# Substitutions in a nanobody against a CdiI immunity protein domain

The target is a CdiI immunity protein domain-containing protein from Gammaproteobacteria.

Target sequence: MSGFESFVVDAQQCAALFRLGRDVEAGLAMIELIDEMHPRLDSTPRESQQQWAFLLGEMFACQEAQNWLALADYLEYELVEILTDNLSL

Starting nanobody (VHH), numbered sequentially: EVQLVESGGGLVQPGGSLRLSCAASGFIFEISILSWVRQAPGKGLEWVAVISGLSGSTDYVDSVKGRFTISRDNAKKSLYLQMNSLRAEDTAVYYCARIFNFSPDPFNGLIVVRGQGTLVTVSS

Modelled complex:
């Protein structure tokens, strides 16, 4: 399984934890995922890197506002889309 | 590897000033919520200051308000604590920390990582 495929699984699991109200557990998992993913996205097309930069800003705004359900939506949909677009890399 | 390395501690007289620095690597610094925490001799950790990653909003424990200023330089991946009007009770090991939540209570299990610390001694 490529690293991007495992990131998709991790993002989906993280979103599920947020939807279950397990905010601290989900948030710590999200931070680890983002830290691991970030250097891998340097090798993706510029368009994907721009999408990632925008998404990061939106996700951390949700974190600061403690809007956990919006954060779960970003993880499950927008992040997974970026990752899925780059699976063959 | 994630690293936070504090510096700038030392011996200073009451009323004096110090500036602490924290060099960060191995994580996305510019969006991270960062904090200074301290541990006085024989005591537990005490939250000192926090700064948001996005807005640059700050908050402080009441005992340091008006005396301490937290700041960050995202280009240098560095966090700072300017400490003025130092008092004997400010004597502690000061730690730079990455925290999960923008909260005045970083001790409810929300510290993601912290450094080794830098000692500040305020004494005559």
């Amino acid at each position: 399984m490529s690293g991007f495929e495992s990131f998709v699984v991790d993002a989906q699991q993280c979103a599920a934890l947020f939807r279950l109200g397990r905010d601290v557990e989900a948030g710590l998992a999200m931070i680890e995922l983002i830290d691991e993913m970030h250097p891998r996205l340097d090798s993706t097309p510029r368009e994907s890197q721009q999408q990632w930069a925008f998404l990061l800003g939106e996700m951390f705004a949700c974190q600061e506002a403690q809007n956990w359900l919006a954060l779960a939506d970003y993880l499950e949909y927008e992040l997974v889309e970026i990752l899925t677009d780059n699976l063959s890399l | 590897e994630v690293q936070l390395v504090e510096s700038g501690g030392g011996l200073v007289q009451p009323g004096g000033s110090l500036r602490l620095s924290c060099a960060a690597s191995g994580f996305i610094f510019e969006i991270s919520i960062l904090s200074w925490v301290r541990q006085a001799p024989g005591k537990g950790l005490e939250w000192v200051a926090v700064i948001s990653g996005l807005s640059g909003s700050t908050d402080y424990v009441d005992s340091v308000k008006g005396r301490f200023t937290i700041s960050r330089d995202n280009a240098k991946k560095s966090l700072y604590l300017q400490m003025n009007s130092l008092r004997a009770e400010d004597t502690a090991v000061y730690y730079c920390a990455r925290i999960f939540n923008f909260s005045p209570d970083p001790f409810n299990g929300l510290i993601v990582v912290r450094g080794q610390g830098t000692l500040v001694t305020v004494s005559s």

All structures and effects on binding described here are computed, not measured.

## The CDR3 contact with target I31 and W68

Round 1 pairs S55E in CDR2 with F100W in CDR3. Binder S55 only grazes target E64, whereas F100 lies against target G27, I31, Q63 and W68 and forms a backbone hydrogen bond to Q63. The variant is expected to bind about as well as the starting design, which remains the incumbent. E55 finds no lasting partner, while W100 adds target F18 and M30 but loses the hydrogen bond.

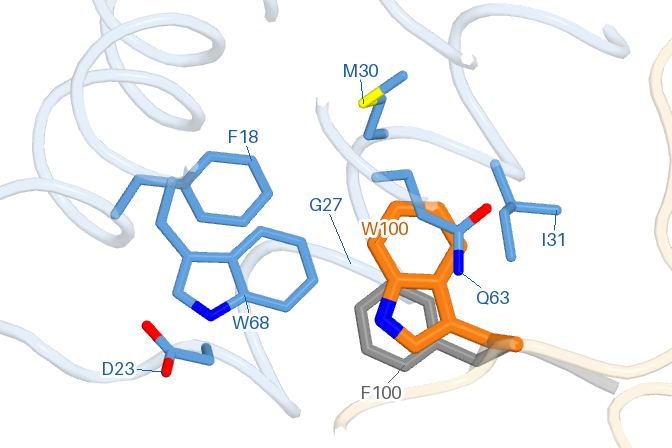
F100W in round 1, with the old side chain in gray, the new one in orange and target residues, including F18, M30 and W68, in blue. In every panel, a dashed line is a polar contact in that particular model; the text goes by what most predictions agree on, which may be fewer bonds.

Round 2 makes F100W alone, replacing the same ring beside target I31 and W68. Again no real change in binding is expected, and F100 stays. Tryptophan reaches target F18 and M30 and keeps the bond to Q63, but binder I33 and G53 lose contact with target E64, which may offset the gain.

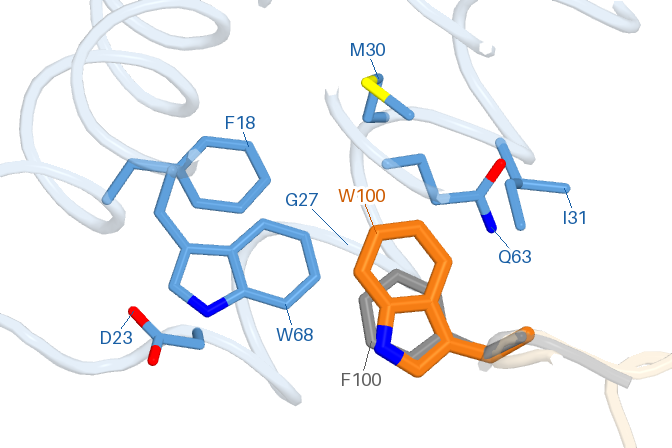
F100W in round 2, among target F18, G27, M30, I31, Q63 and W68.

Round 3 combines F100M, at that same site, with I28N in CDR1, where the isoleucine rests on target H38 and L56. The result is expected to be a weaker binder and is set aside. It has no reliable modelled pose, and this round cannot separate the effects of the two substitutions.

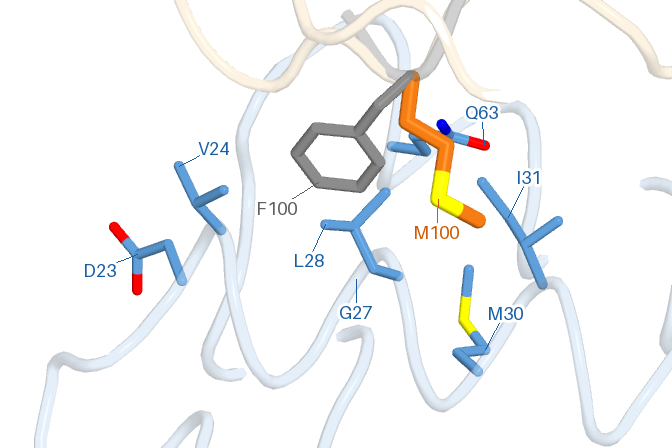
F100M, with the variant overlaid on the incumbent's pose, near target G27, I31 and Q63.

## CDR2 and CDR1 along target L56 to E64

Round 4 introduces L54F in CDR2. The leucine touches target F60, A61 and E64, and its backbone hydrogen-bonds to E64. Expected binding is about the same, so the incumbent stands. The new ring contacts target G57 and F60 without that bond, and binder I28 leaves target L56; the extra bulk appears merely to trade contacts.

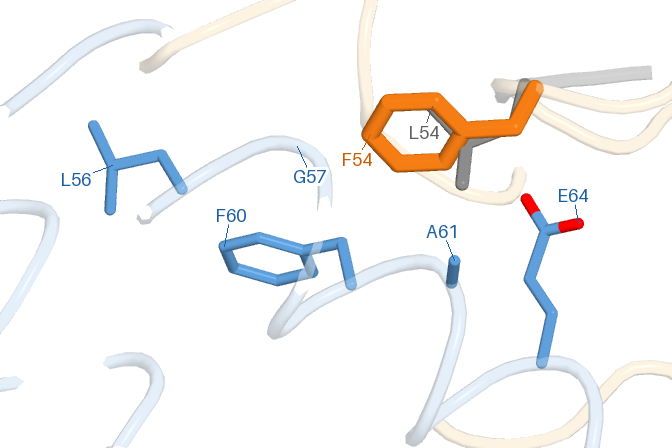
L54F beside target G57, F60, A61 and E64.

Round 5 makes L54I, changing the same leucine over target F60, A61 and E64. This variant is expected to be a stronger binder and becomes the incumbent. I54 preserves the leucine's contacts, while binder S55 gains hydrogen bonds to target E64 and binder F100 reaches target V24. Branching closer to the backbone may seat CDR2 better on the helix.

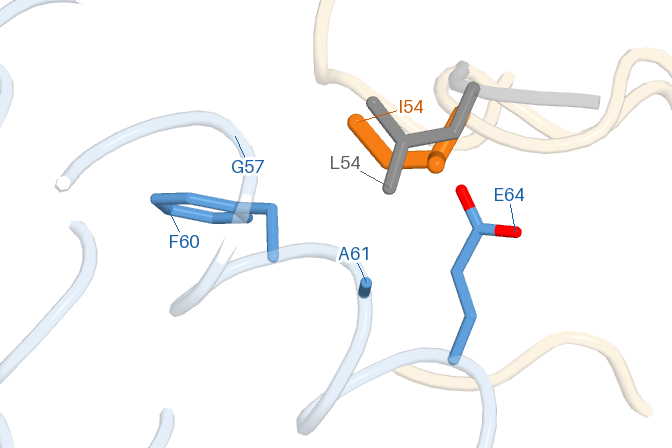
L54I against target G57, F60, A61 and E64.

Round 6 tests I31E in CDR1, where the isoleucine leans on target L56 and F60. A much weaker binder is expected, and the substitution is dropped. The complex cannot be modelled with confidence, but placing a charge against these nonpolar side chains is probably costly.

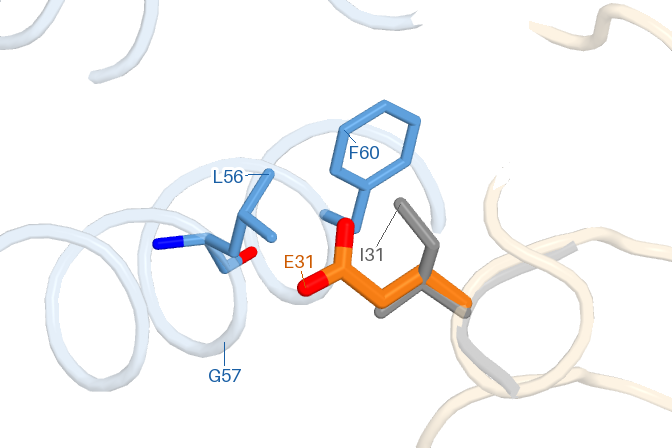
I31E, superimposed on the incumbent's pose, near target L56, G57 and F60.

Round 7 applies I28N alone, replacing the isoleucine that meets target H38 and L56. The variant is expected to be a far weaker binder, so I28 is retained. No dependable pose emerges; the polar amide is presumably a poor replacement for hydrophobic packing. I28N could therefore account for round 3, leaving the effect of F100M unknown.

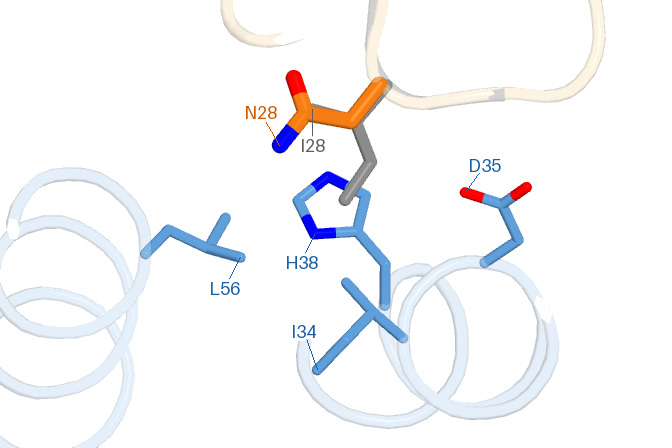
I28N, placed on the incumbent's pose, with target I34, D35, H38 and L56.

## CDR3 and CDR2 near target I31, E64 and Q66

Round 8 joins P104G and V112I in CDR3. Binder P104 has no persistent target contact, and V112 touches target I31. Together the substitutions are expected to give a stronger binder, and both are carried forward. I112 stays on target I31, and G104 brushes target Q66. Elsewhere, binder I54 reaches target G57, while contact with target V24 and backbone bonding to target Q63 pass from binder F100 to F102 and N101, respectively. A more flexible loop or fuller packing could be responsible, but neither substitution is tested alone.

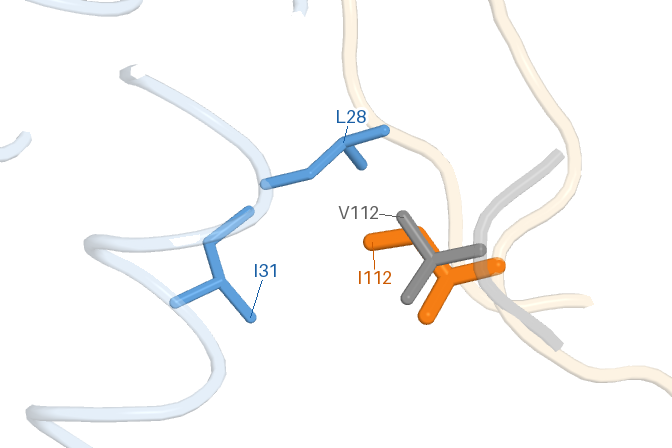
V112I next to target L28 and I31.

Round 9 makes S103R at a CDR3 serine whose backbone hydrogen-bonds to Q66, in a target loop. Because the variant is expected to be a weaker binder, S103 remains. Arginine makes only glancing contact with Q66 and may suit the local shape of CDR3 less well than serine.

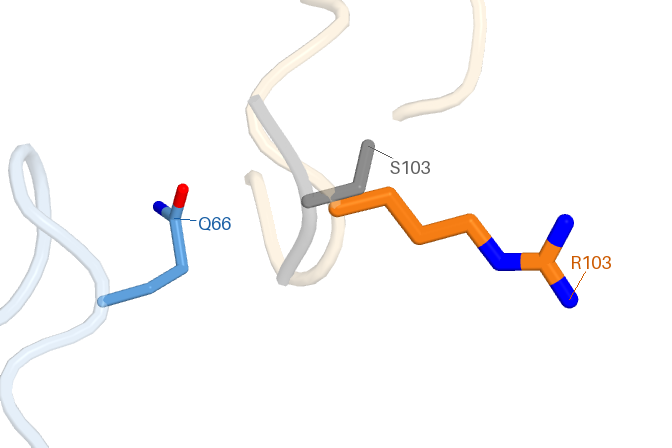
S103R near target Q66.

Round 10 changes CDR2 with S52K and I54N. Binder S52 scarcely meets target E64, whereas I54 covers target G57, F60, A61 and E64. The pair is expected to make a weaker binder and is not kept. K52 lies against E64 without forming a salt bridge, and N54 keeps the backbone bond to E64 but packs only against A61. Reduced hydrophobic contact is a plausible cause, although the lysine may contribute.

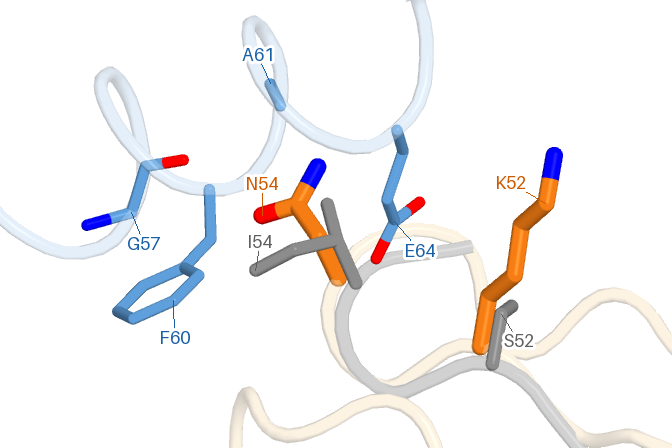
I54N and S52K beside target G57, F60, A61 and E64.

Round 11 tests S103G, trimming the serine whose backbone bonds to target Q66. The expectation is a weaker binder, leaving the incumbent in place. Glycine retains the hydrogen bond, so the contacts do not explain the loss. With round 9, this suggests that serine helps set the loop's conformation.

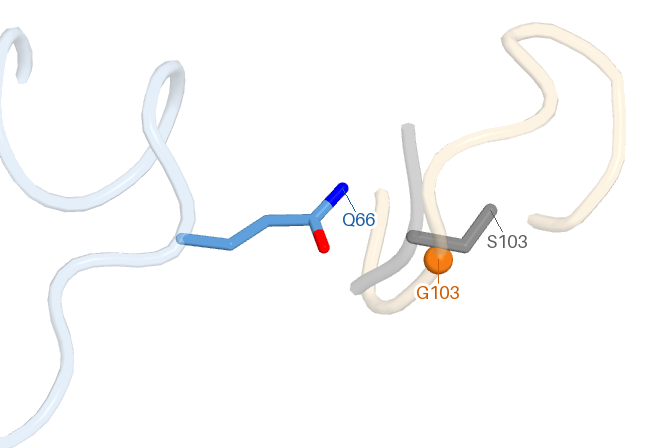
S103G near target Q66.

## The contacts with target D35 and F60

Round 12 introduces R98M in CDR3, where the arginine forms a salt bridge with target D35. This variant is expected to be a much weaker binder and is discarded. Its placement on the target is uncertain, but neutral methionine cannot form the salt bridge, which likely helps anchor the nanobody.

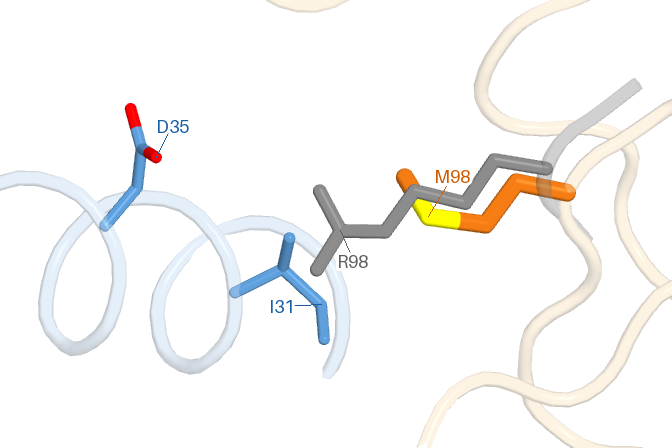
R98M with target I31 and D35.

Round 13 makes I54F, replacing the CDR2 isoleucine that spans target G57, F60, A61 and E64. A weaker binder is expected, and I54 stays. The ring packs against G57 alone, though the backbone bond to E64 survives. Binder G53 and N101 lose their backbone bonds to target E64 and Q63, respectively. In line with rounds 4 and 5, shape seems to matter more here than hydrophobic bulk.

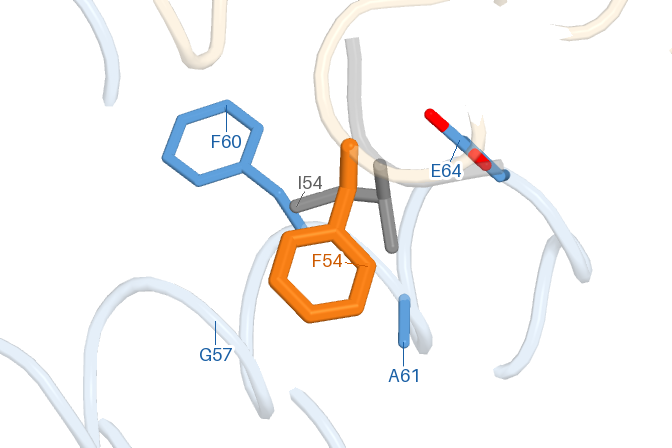
I54F beside target G57, F60, A61 and E64.

## The nonpolar surfaces at target L28 and F60

Round 14 tests L110I in CDR3, where the leucine only skims target V24 and L28. The variant is expected to be a stronger binder and takes over as the incumbent. I110 settles against target L28, and binder F100 regains target V24. Since the two side chains are the same size, the different branching probably improves the fit.

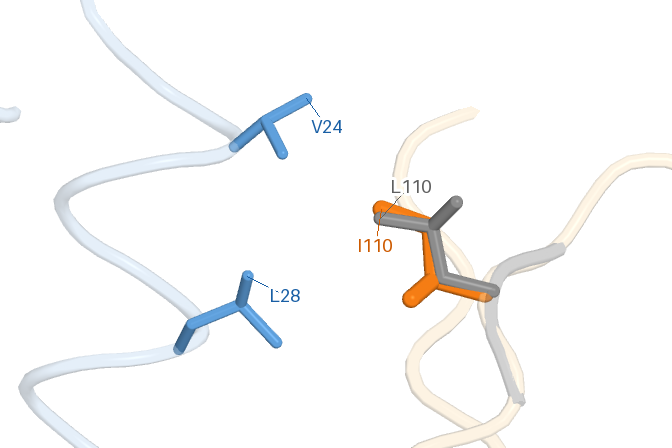
L110I next to target V24 and L28.

Round 15 makes F100R. In the incumbent, the phenylalanine sits among target V24, G27, L28, I31, Q63 and W68. With arginine the design is expected to be a far weaker binder, so F100 is kept. No trustworthy pose is obtained; this largely nonpolar site is unlikely to accommodate a charge.

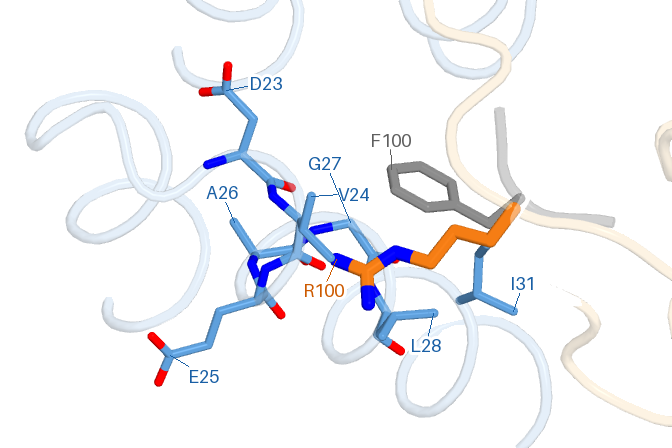
F100R, overlaid on the incumbent's pose, near target D23, V24, G27, L28 and I31.

Round 16 introduces I31F in CDR1, where the isoleucine now touches only target F60. The variant is expected to be neither a stronger nor a weaker binder, and the incumbent is unchanged. F31 spreads across target L56, G57 and F60. At target E64, binder I33 gains contact and S52 a hydrogen bond, while S55 loses its bonds, changes that may roughly cancel.

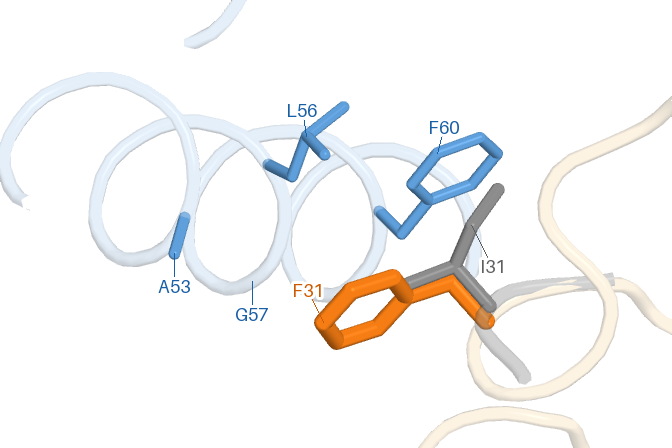
I31F against target A53, L56, G57 and F60.

## The interface as a whole

The best design is the incumbent from round 14, carrying L54I, P104G, L110I and V112I. It is expected to be a much stronger binder than the starting design, and its interface is predicted with moderate confidence.

Final sequence: EVQLVESGGGLVQPGGSLRLSCAASGFIFEISILSWVRQAPGKGLEWVAVISGISGSTDYVDSVKGRFTISRDNAKKSLYLQMNSLRAEDTAVYYCARIFNFSGDPFNGIIIVRGQGTLVTVSS

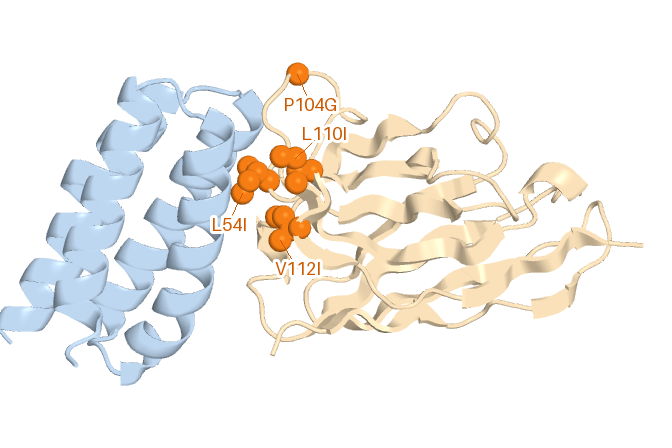
The final complex, with the target in pale blue, the binder in pale orange and side chains that differ from the start as orange spheres.

The predictions favor a binder that covers the target's nonpolar helical surfaces while pairing with D35 and E64. In CDR3, that means an aromatic residue at position 100 against target I31 and W68, with tryptophan no better than phenylalanine, and arginine at 98 opposite target D35. Isoleucine is favored at binder 110, against target L28, and serine at 103. Binder G104 and I112 are supported only as a pair.

In CDR2, the predictions favor isoleucine at 54 over target F60 and A61, with binder residues 53 to 55 hydrogen-bonding to target E64. In CDR1, they favor hydrophobic side chains: isoleucine at 28 against target H38 and L56, and isoleucine or phenylalanine at 31 against target F60. They disfavor polar or charged replacements at binder positions 28, 31 and 100, loss of the charge at 98, and an aromatic ring in place of I54. Larger rings bring no predicted benefit where tried, whereas small changes in aliphatic shape at 54 and 110 do.